How can an antibody grip a surface where acidic and amide side chains, which are costly to strip of water, lie interleaved with hydrophobic ones? That is the problem posed by this site on a DUF1488 family protein from Xanthomonadaceae. All structures and effects described here come from computation, not experiment.

Target: MNAIFTGKGTETLEGYSFQVRFLGREIACLVSSEALQDIDPENRFNSAEQQFLANQRHFVDQAERTIIAAIPAAVRVA

Starting antibody Fv: VH: EVQLQQSGAELVKPGASVKLSCTSSGFTDTSQFIQWVKQRPEEGLEWIGRIHIGNGETKYDPKFQGKATITVDTSSNTAYLQLNSLTSEDTALYYCTRLELLPTSIKYYWGQGTLVTVSA VL: DIQMTQSPASLSASVGETVTITCRASGNTYYPTSWFQQKQGKSPQLLVYSNSILADGVPSRFSGSGSGTQYSLKINSLQPEDFGTYYCQHGYGLIKTFGGGTKLEIK

A model of the two together, with the target as the first chain:
Amino acid sequence: MNAIFTGKGTETLEGYSFQVRFLGREIACLVSSEALQDIDPENRFNSAEQQFLANQRHFVDQAERTIIAAIPAAVRVA
Amino acid sequence: EVQLQQSGAELVKPGASVKLSCTSSGFTDTSQFIQWVKQRPEEGLEWIGRIHIGNGETKYDPKFQGKATITVDTSSNTAYLQLNSLTSEDTALYYCTRLELLPTSIKYYWGQGTLVTVSA
Amino acid sequence: DIQMTQSPASLSASVGETVTITCRASGNTYYPTSWFQQKQGKSPQLLVYSNSILADGVPSRFSGSGSGTQYSLKINSLQPEDFGTYYCQHGYGLIKTFGGGTKLEIK
Repeated sequence: MNAIFTGKGTETLEGYSFQVRFLGREIACLVSSEALQDIDPENRFNSAEQQFLANQRHFVDQAERTIIAAIPAAVRVA
Repeated sequence: EVQLQQSGAELVKPGASVKLSCTSSGFTDTSQFIQWVKQRPEEGLEWIGRIHIGNGETKYDPKFQGKATITVDTSSNTAYLQLNSLTSEDTALYYCTRLELLPTSIKYYWGQGTLVTVSA
Repeated sequence: DIQMTQSPASLSASVGETVTITCRASGNTYYPTSWFQQKQGKSPQLLVYSNSILADGVPSRFSGSGSGTQYSLKINSLQPEDFGTYYCQHGYGLIKTFGGGTKLEIK
């Protein structure tokens, strides 16, 4: 089951906050302004929301990997 | 002074492979991308893919998956485009391009292009 | 999968005329559009990025506009050096796609 962007997000001082649905839960995620700009530097003059939405699959996939890595090994096995 | 210098023209037979090069000079920022663009005679531009200079991560247009392989040698500031299993459809001019970030703008630099001709 | 439809494919115009070239994306990617100019035998050159920002050194007679799925490049008061081929570029998912091009010729 892959993580899916719910369509809910907002610009923050640090970048962009967005919600994904993964493993039956809705999980709040943050991508920094630096991360938005590093992956696609030519869009750095656009809003954080536009930068996120333009490359949302990339950031949702990255969020999925981060969520999986945060699950303790004992929980994942169980 | 920023420059992108591409390797010379190639004349190759169908079924062969070719490896084109694009050497950067005057760039100091390794957190940018080198991109490759194809242009067939009398046709438009096609984006092939890109590579991150510093870490080697790539992204390809699906149409070029399996056809193209982009690599970089950071020590020589050179990116490479390898094309496999050449056919007449691969006859084209191939450009490399790289952007520079300025405080209030961006700038693209383009190589001069490398002509690949696939002929029996 | 996002396709770009650029129109017209070719255009004949006289010096002094105003022309408009359009690009339509098959869906809203939220990705801004860039425009490139390519003169015969030369590498492409950036004209416009972020939909409407002129690249350094580009004359103010060029302007870009659009959002969502439709984008335009307008050239006011055509000059002899403006003839050539124009390409829009759009993207999605870190993949870029060029429009098919518009060849602008002297009438």

The site runs from target D38 through a loop, D40 to N46, to a helix bearing Q50, L53, A54, N55 and H58. Antibody residues are marked heavy-chain or light-chain and numbered sequentially along each chain; unmarked residues are the target's. Each design modifies the incumbent, the best design so far.

Q: What is the predicted binding verdict on light-chain Y92W?

A: Indifferent: no real change. Neither aromatic ring makes steady target contact from this CDR-L3 position, and a few new contacts elsewhere bring no net benefit. The starting design remains the incumbent.

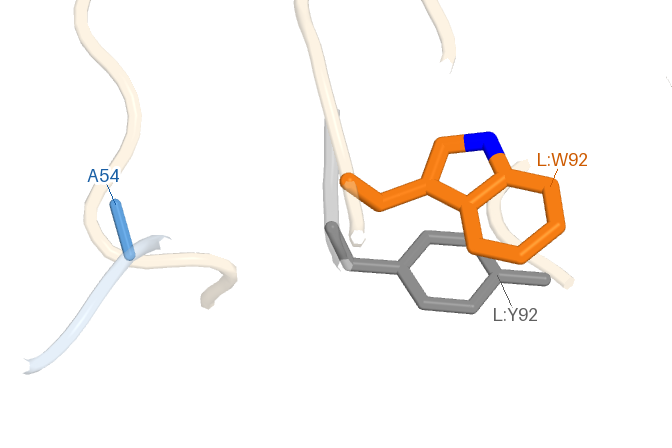
Light-chain Y92W with target A54, showing the old side chain in gray, the new one in orange and the target in blue. Only one of the repeated predictions is pictured each time, with dashes for its possible hydrogen bonds; a bond that most other predictions lack is treated as absent in the text.

Q: Does heavy-chain Y108E compromise predicted binding relative to the incumbent?

A: Yes, severely. The CDR-H3 tyrosine hydrogen-bonds to target E42, whereas the glutamate design cannot be placed reliably on the target. Repulsion between two carboxylates is a plausible cause.

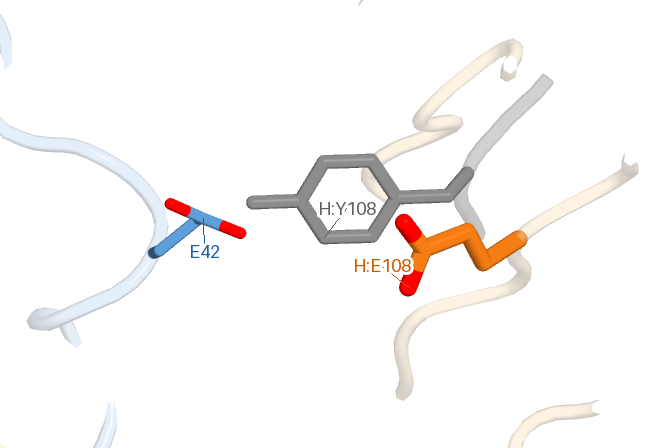
Heavy-chain Y108E with target E42.

Q: Does heavy-chain F33M leave predicted binding intact?

A: No, it impairs it. The CDR-H1 phenylalanine packs against target P41, while methionine lies against I39 instead. A new hydrogen bond from heavy-chain H52 to D38 apparently cannot make up for losing a flat ring against proline.

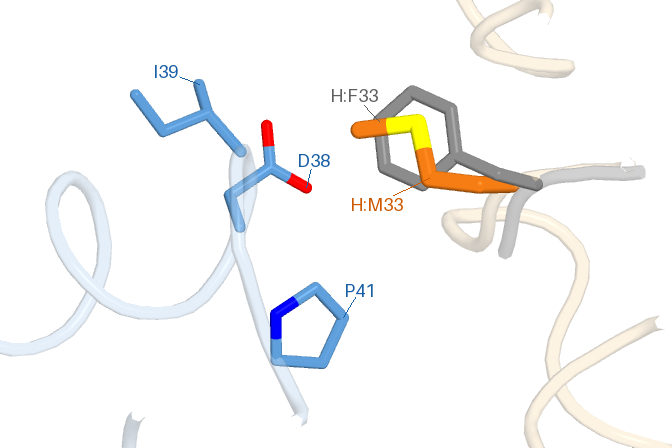
Heavy-chain F33M with target D38, I39 and P41.

Q: Would heavy-chain S105T be expected to raise or lower binding?

A: Neither, most likely. The CDR-H3 serine only grazes target F45, and threonine grazes R44 and F45, so the added methyl finds little to do. The incumbent stays.

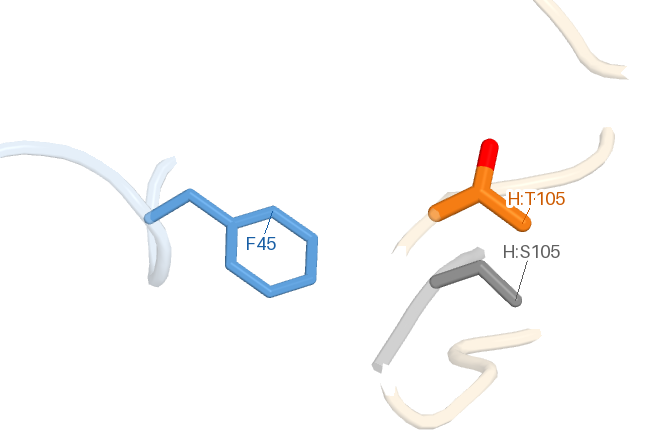
Heavy-chain S105T with target F45.

Q: Should I expect heavy-chain F33I to boost binding?

A: No, expect a decline. Isoleucine keeps the contact with target P41, and heavy-chain H52 and S105 pick up D38 and R44, respectively. The contacts alone do not explain the drop, but taken with methionine it suggests that hydrophobicity cannot replace ring shape here.

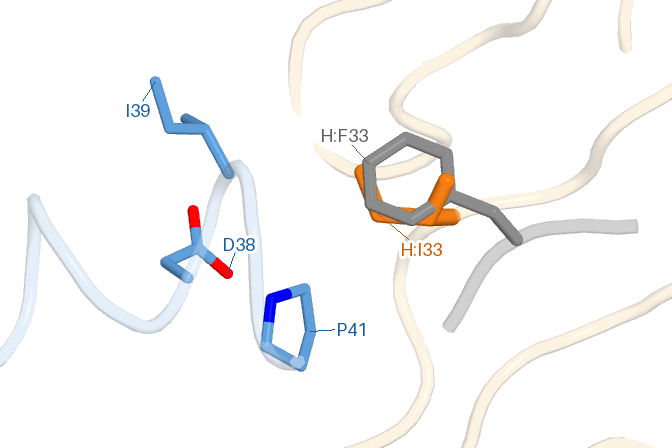
Heavy-chain F33I with target D38, I39 and P41.

Q: With light-chain Y31G, would the modelled binder hold the target more firmly?

A: Yes, more firmly. The CDR-L1 tyrosine hydrogen-bonds to target D40 and E42 and packs against D40 and A54, whereas glycine merely brushes A54. In exchange, light-chain Y92 packs against A54, light-chain G93 forms a backbone-to-backbone hydrogen bond with it, and the backbone of heavy-chain S105 bonds to R44. Removing the ring probably lets CDR-L3 settle against the helix. This design becomes the incumbent.

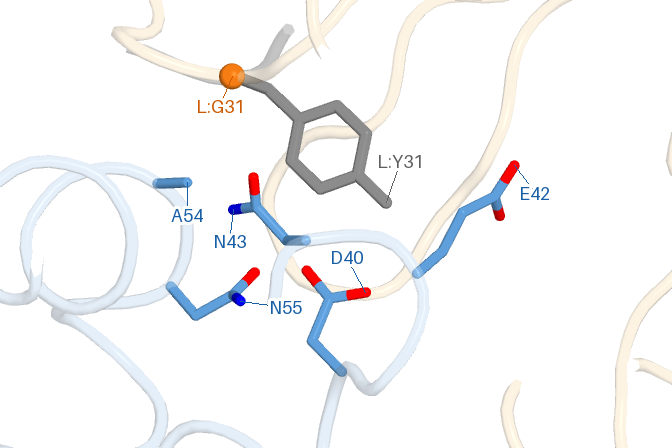
Light-chain Y31G with target D40, E42, N43, A54 and N55.

Q: What is the predicted verdict on heavy-chain S31A?

A: Unfavorable: weaker binding. The CDR-H1 serine lightly touches target P41, and alanine has no lasting contact. So small a change does not readily account for the decline.

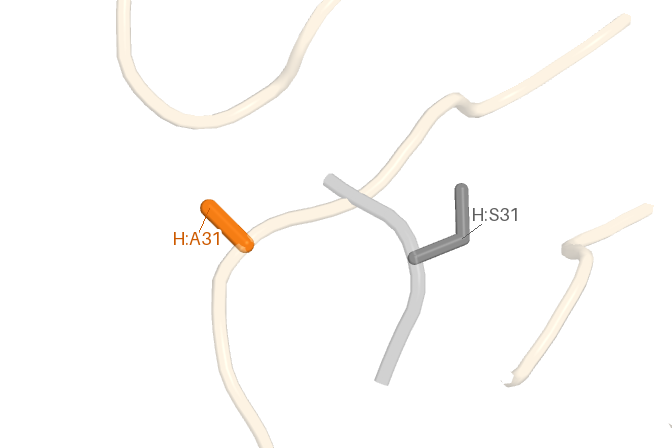
Heavy-chain S31A, with the old binder laid onto the new pose and no target residue close enough to draw.

Q: Does heavy-chain Y108N compromise predicted binding?

A: Yes, it does. The tyrosine now both packs against and hydrogen-bonds to target E42, and asparagine does neither. Heavy-chain I106 also loses E42, though heavy-chain L101 gains R44. Since even a neutral replacement suffers, the tyrosine's reach and ring seem to matter.

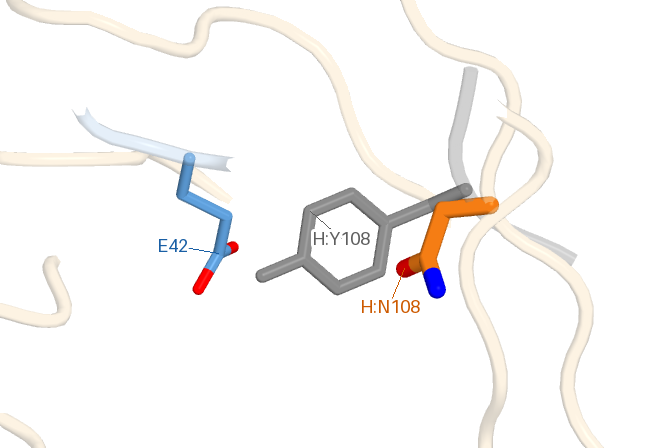
Heavy-chain Y108N with target E42.

Q: Does light-chain L94A leave predicted binding intact?

A: No, it impairs it badly. The CDR-L3 leucine packs against target I39, N55 and H58. Alanine keeps the backbone hydrogen bond to N55 but loses all that packing, and light-chain G93 loses its own bond to N55. The leucine appears to be a hydrophobic anchor.

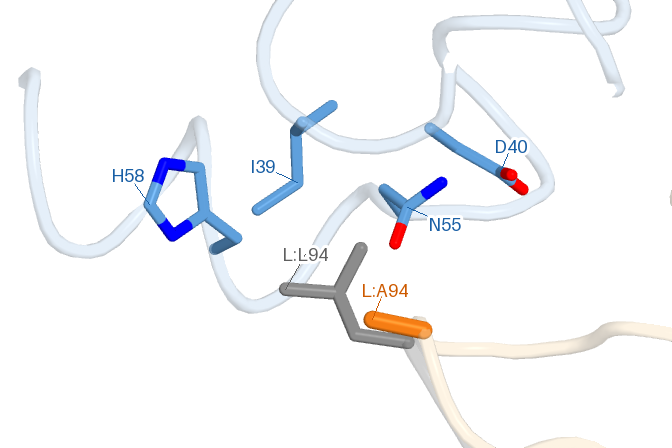
Light-chain L94A with target I39, D40, N55 and H58.

Q: Would heavy-chain R50E be expected to raise or lower binding?

A: Lower it, most likely by a lot. The CDR-H2 arginine hydrogen-bonds to the backbone of target I39, and with glutamate no trustworthy pose emerges. Glutamate cannot donate that bond and probably clashes in charge with the acidic stretch around I39.

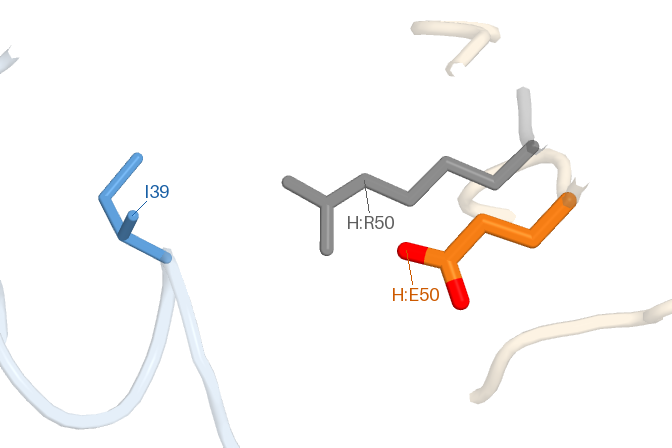
Heavy-chain R50E with target I39.

Q: Should I expect light-chain T29G to boost binding?

A: No, expect a decline. The CDR-L1 threonine skims target L53 and A54, and glycine loses that touch. Light-chain Y30 gains contacts with Q50 and A54, so the contacts offer no clear explanation; a floppier loop is one possibility.

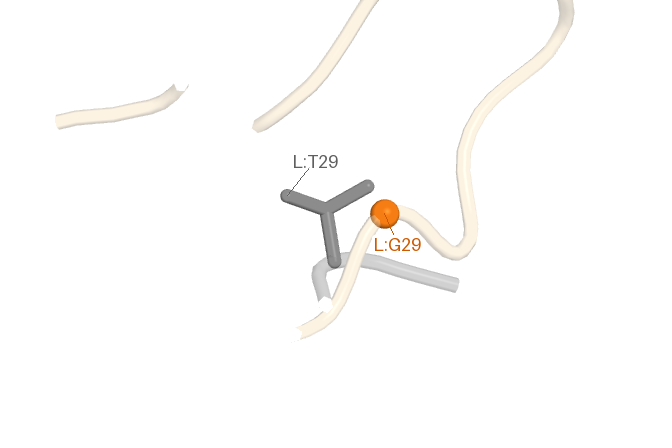
Light-chain T29G, with no target residue close enough to draw.

Q: With light-chain K96R, would the modelled binder hold on more firmly?

A: Yes, more firmly. In the incumbent, the CDR-L3 lysine forms a salt bridge with target E42 alone, while arginine bridges both D40 and E42, as suits its broad guanidinium group. Elsewhere, heavy-chain L101 gains R44 and light-chain S50 gains N46, while heavy-chain S105 loses R44 and light-chain Y92 loses A54. This design is the new incumbent.

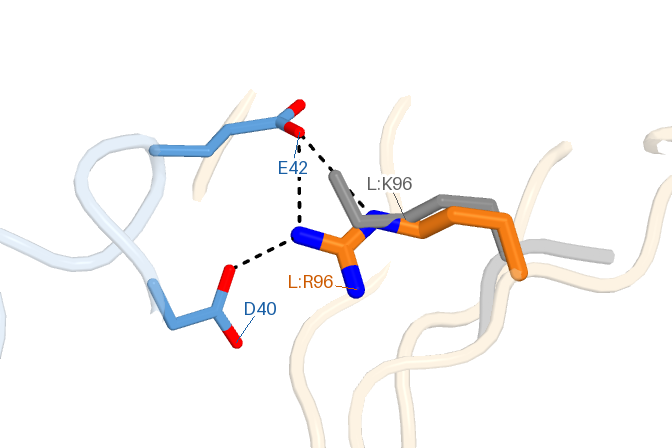
Light-chain K96R with target D40 and E42.

Q: What is the predicted verdict on heavy-chain H52R?

A: Strongly unfavorable: much weaker binding. The CDR-H2 histidine has no steady contact, while arginine hydrogen-bonds to the backbone of target D38. Heavy-chain I106 loses E42, but other contacts appear, leaving the size of the drop unexplained. Adding positive charge near an acidic patch is no guarantee of a gain.

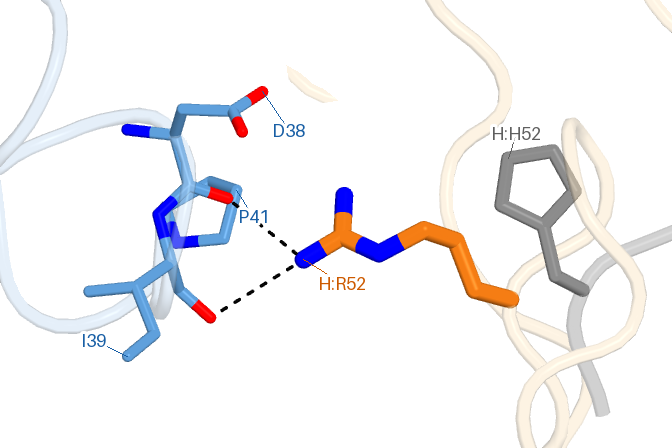
Heavy-chain H52R with target D38, I39 and P41, the old binder laid onto the new pose.

Q: Does heavy-chain F33Y compromise predicted binding?

A: Yes, severely. The incumbent's phenylalanine packs against target I39 and P41, but tyrosine keeps only P41. Light-chain S34 loses its hydrogen bond to E42, and light-chain S50 trades N46 for the E42 backbone. The added hydroxyl may shift how the target sits across both chains.

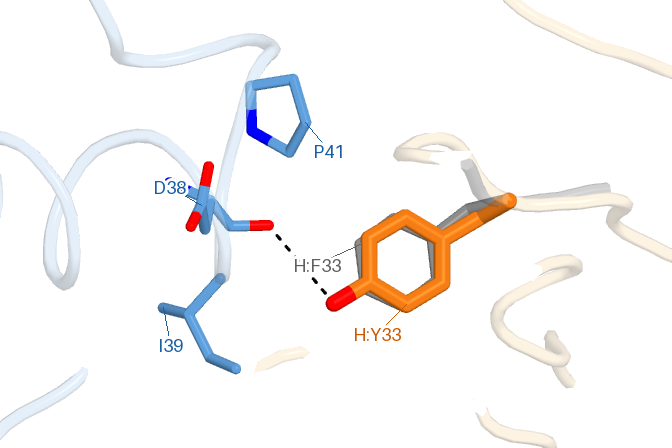
Heavy-chain F33Y with target D38, I39 and P41.

Q: Does heavy-chain F33Y + light-chain P32A leave predicted binding intact?

A: Yes, and it improves it. This time the tyrosine retains both target I39 and P41. The CDR-L1 proline packs against N43, whereas alanine only brushes N43, N46 and A54. Light-chain Y30 gains packing and a backbone hydrogen bond with Q50, and heavy-chain S105 regains R44, while heavy-chain L101 loses R44 and light-chain S50 loses N46.

Light-chain P32A thus reverses the tyrosine's effect, perhaps by giving the target room to settle. The alanine is never tested alone, so whether the tyrosine adds anything is unknown. Both substitutions enter the incumbent.

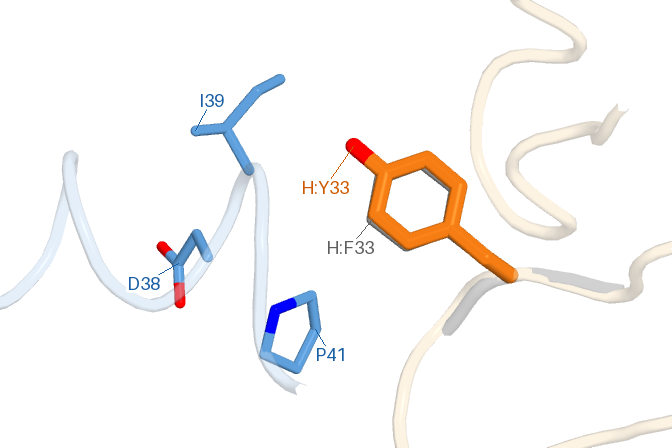
Heavy-chain F33Y in the paired design, with target D38, I39 and P41.

Q: Would heavy-chain P103E be expected to raise or lower binding?

A: Neither, most likely. Proline and glutamate both just skim target R44 and F45 from CDR-H3, and no salt bridge to R44 forms. The incumbent stays.

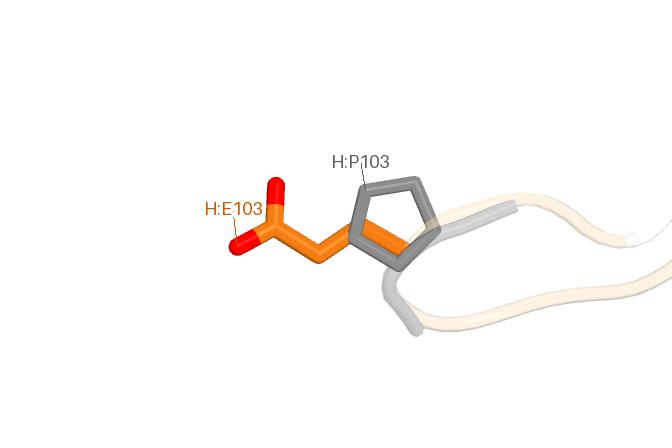
Heavy-chain P103E, with no target residue close enough to draw.

Q: Should I expect light-chain N51A to boost binding?

A: No, expect no change. Neither residue steadily touches the target from this CDR-L2 position, and the incumbent stays.

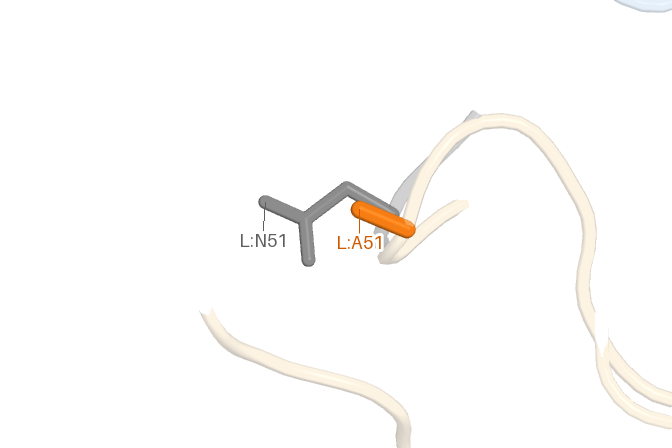
Light-chain N51A, with no target residue close enough to draw.

The best design overall carries heavy-chain F33Y + light-chain Y31G + light-chain P32A + light-chain K96R. Its interface is confidently modelled, and it is predicted to bind far better than the starting design.

Final antibody Fv: VH: EVQLQQSGAELVKPGASVKLSCTSSGFTDTSQYIQWVKQRPEEGLEWIGRIHIGNGETKYDPKFQGKATITVDTSSNTAYLQLNSLTSEDTALYYCTRLELLPTSIKYYWGQGTLVTVSA VL: DIQMTQSPASLSASVGETVTITCRASGNTYGATSWFQQKQGKSPQLLVYSNSILADGVPSRFSGSGSGTQYSLKINSLQPEDFGTYYCQHGYGLIRTFGGGTKLEIK

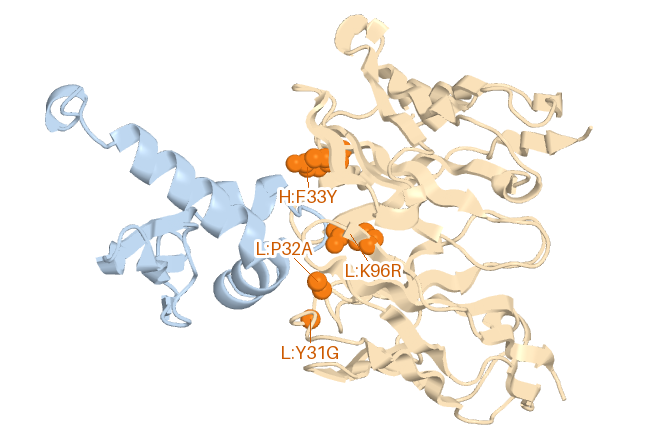
The final complex, with the target in pale blue, the binder in pale orange and side chains that differ from the start as orange spheres.

For the target's acidic stretch, the predictions favor well-placed hydrogen-bond donors: heavy-chain R50 for the I39 backbone, heavy-chain Y108 for E42, and arginine at light-chain 96, whose salt bridge in the final model is to D40. For packing, they favor leucine at light-chain 94 against I39, N55 and H58, and an aromatic ring at heavy-chain 33 over I39 and P41, with tyrosine favored only alongside light-chain A32. They also favor glycine at light-chain 31, which seems to let the CDR-L3 backbone meet the helix.

The predictions disfavor glutamate at heavy-chain 50 or 108, arginine at heavy-chain 52, and trimming heavy-chain Y108 or light-chain L94. Even the lightly engaged heavy-chain S31 and light-chain T29 are best kept, while heavy-chain 103 and 105 and light-chain 51 and 92 tolerate the substitutions tried.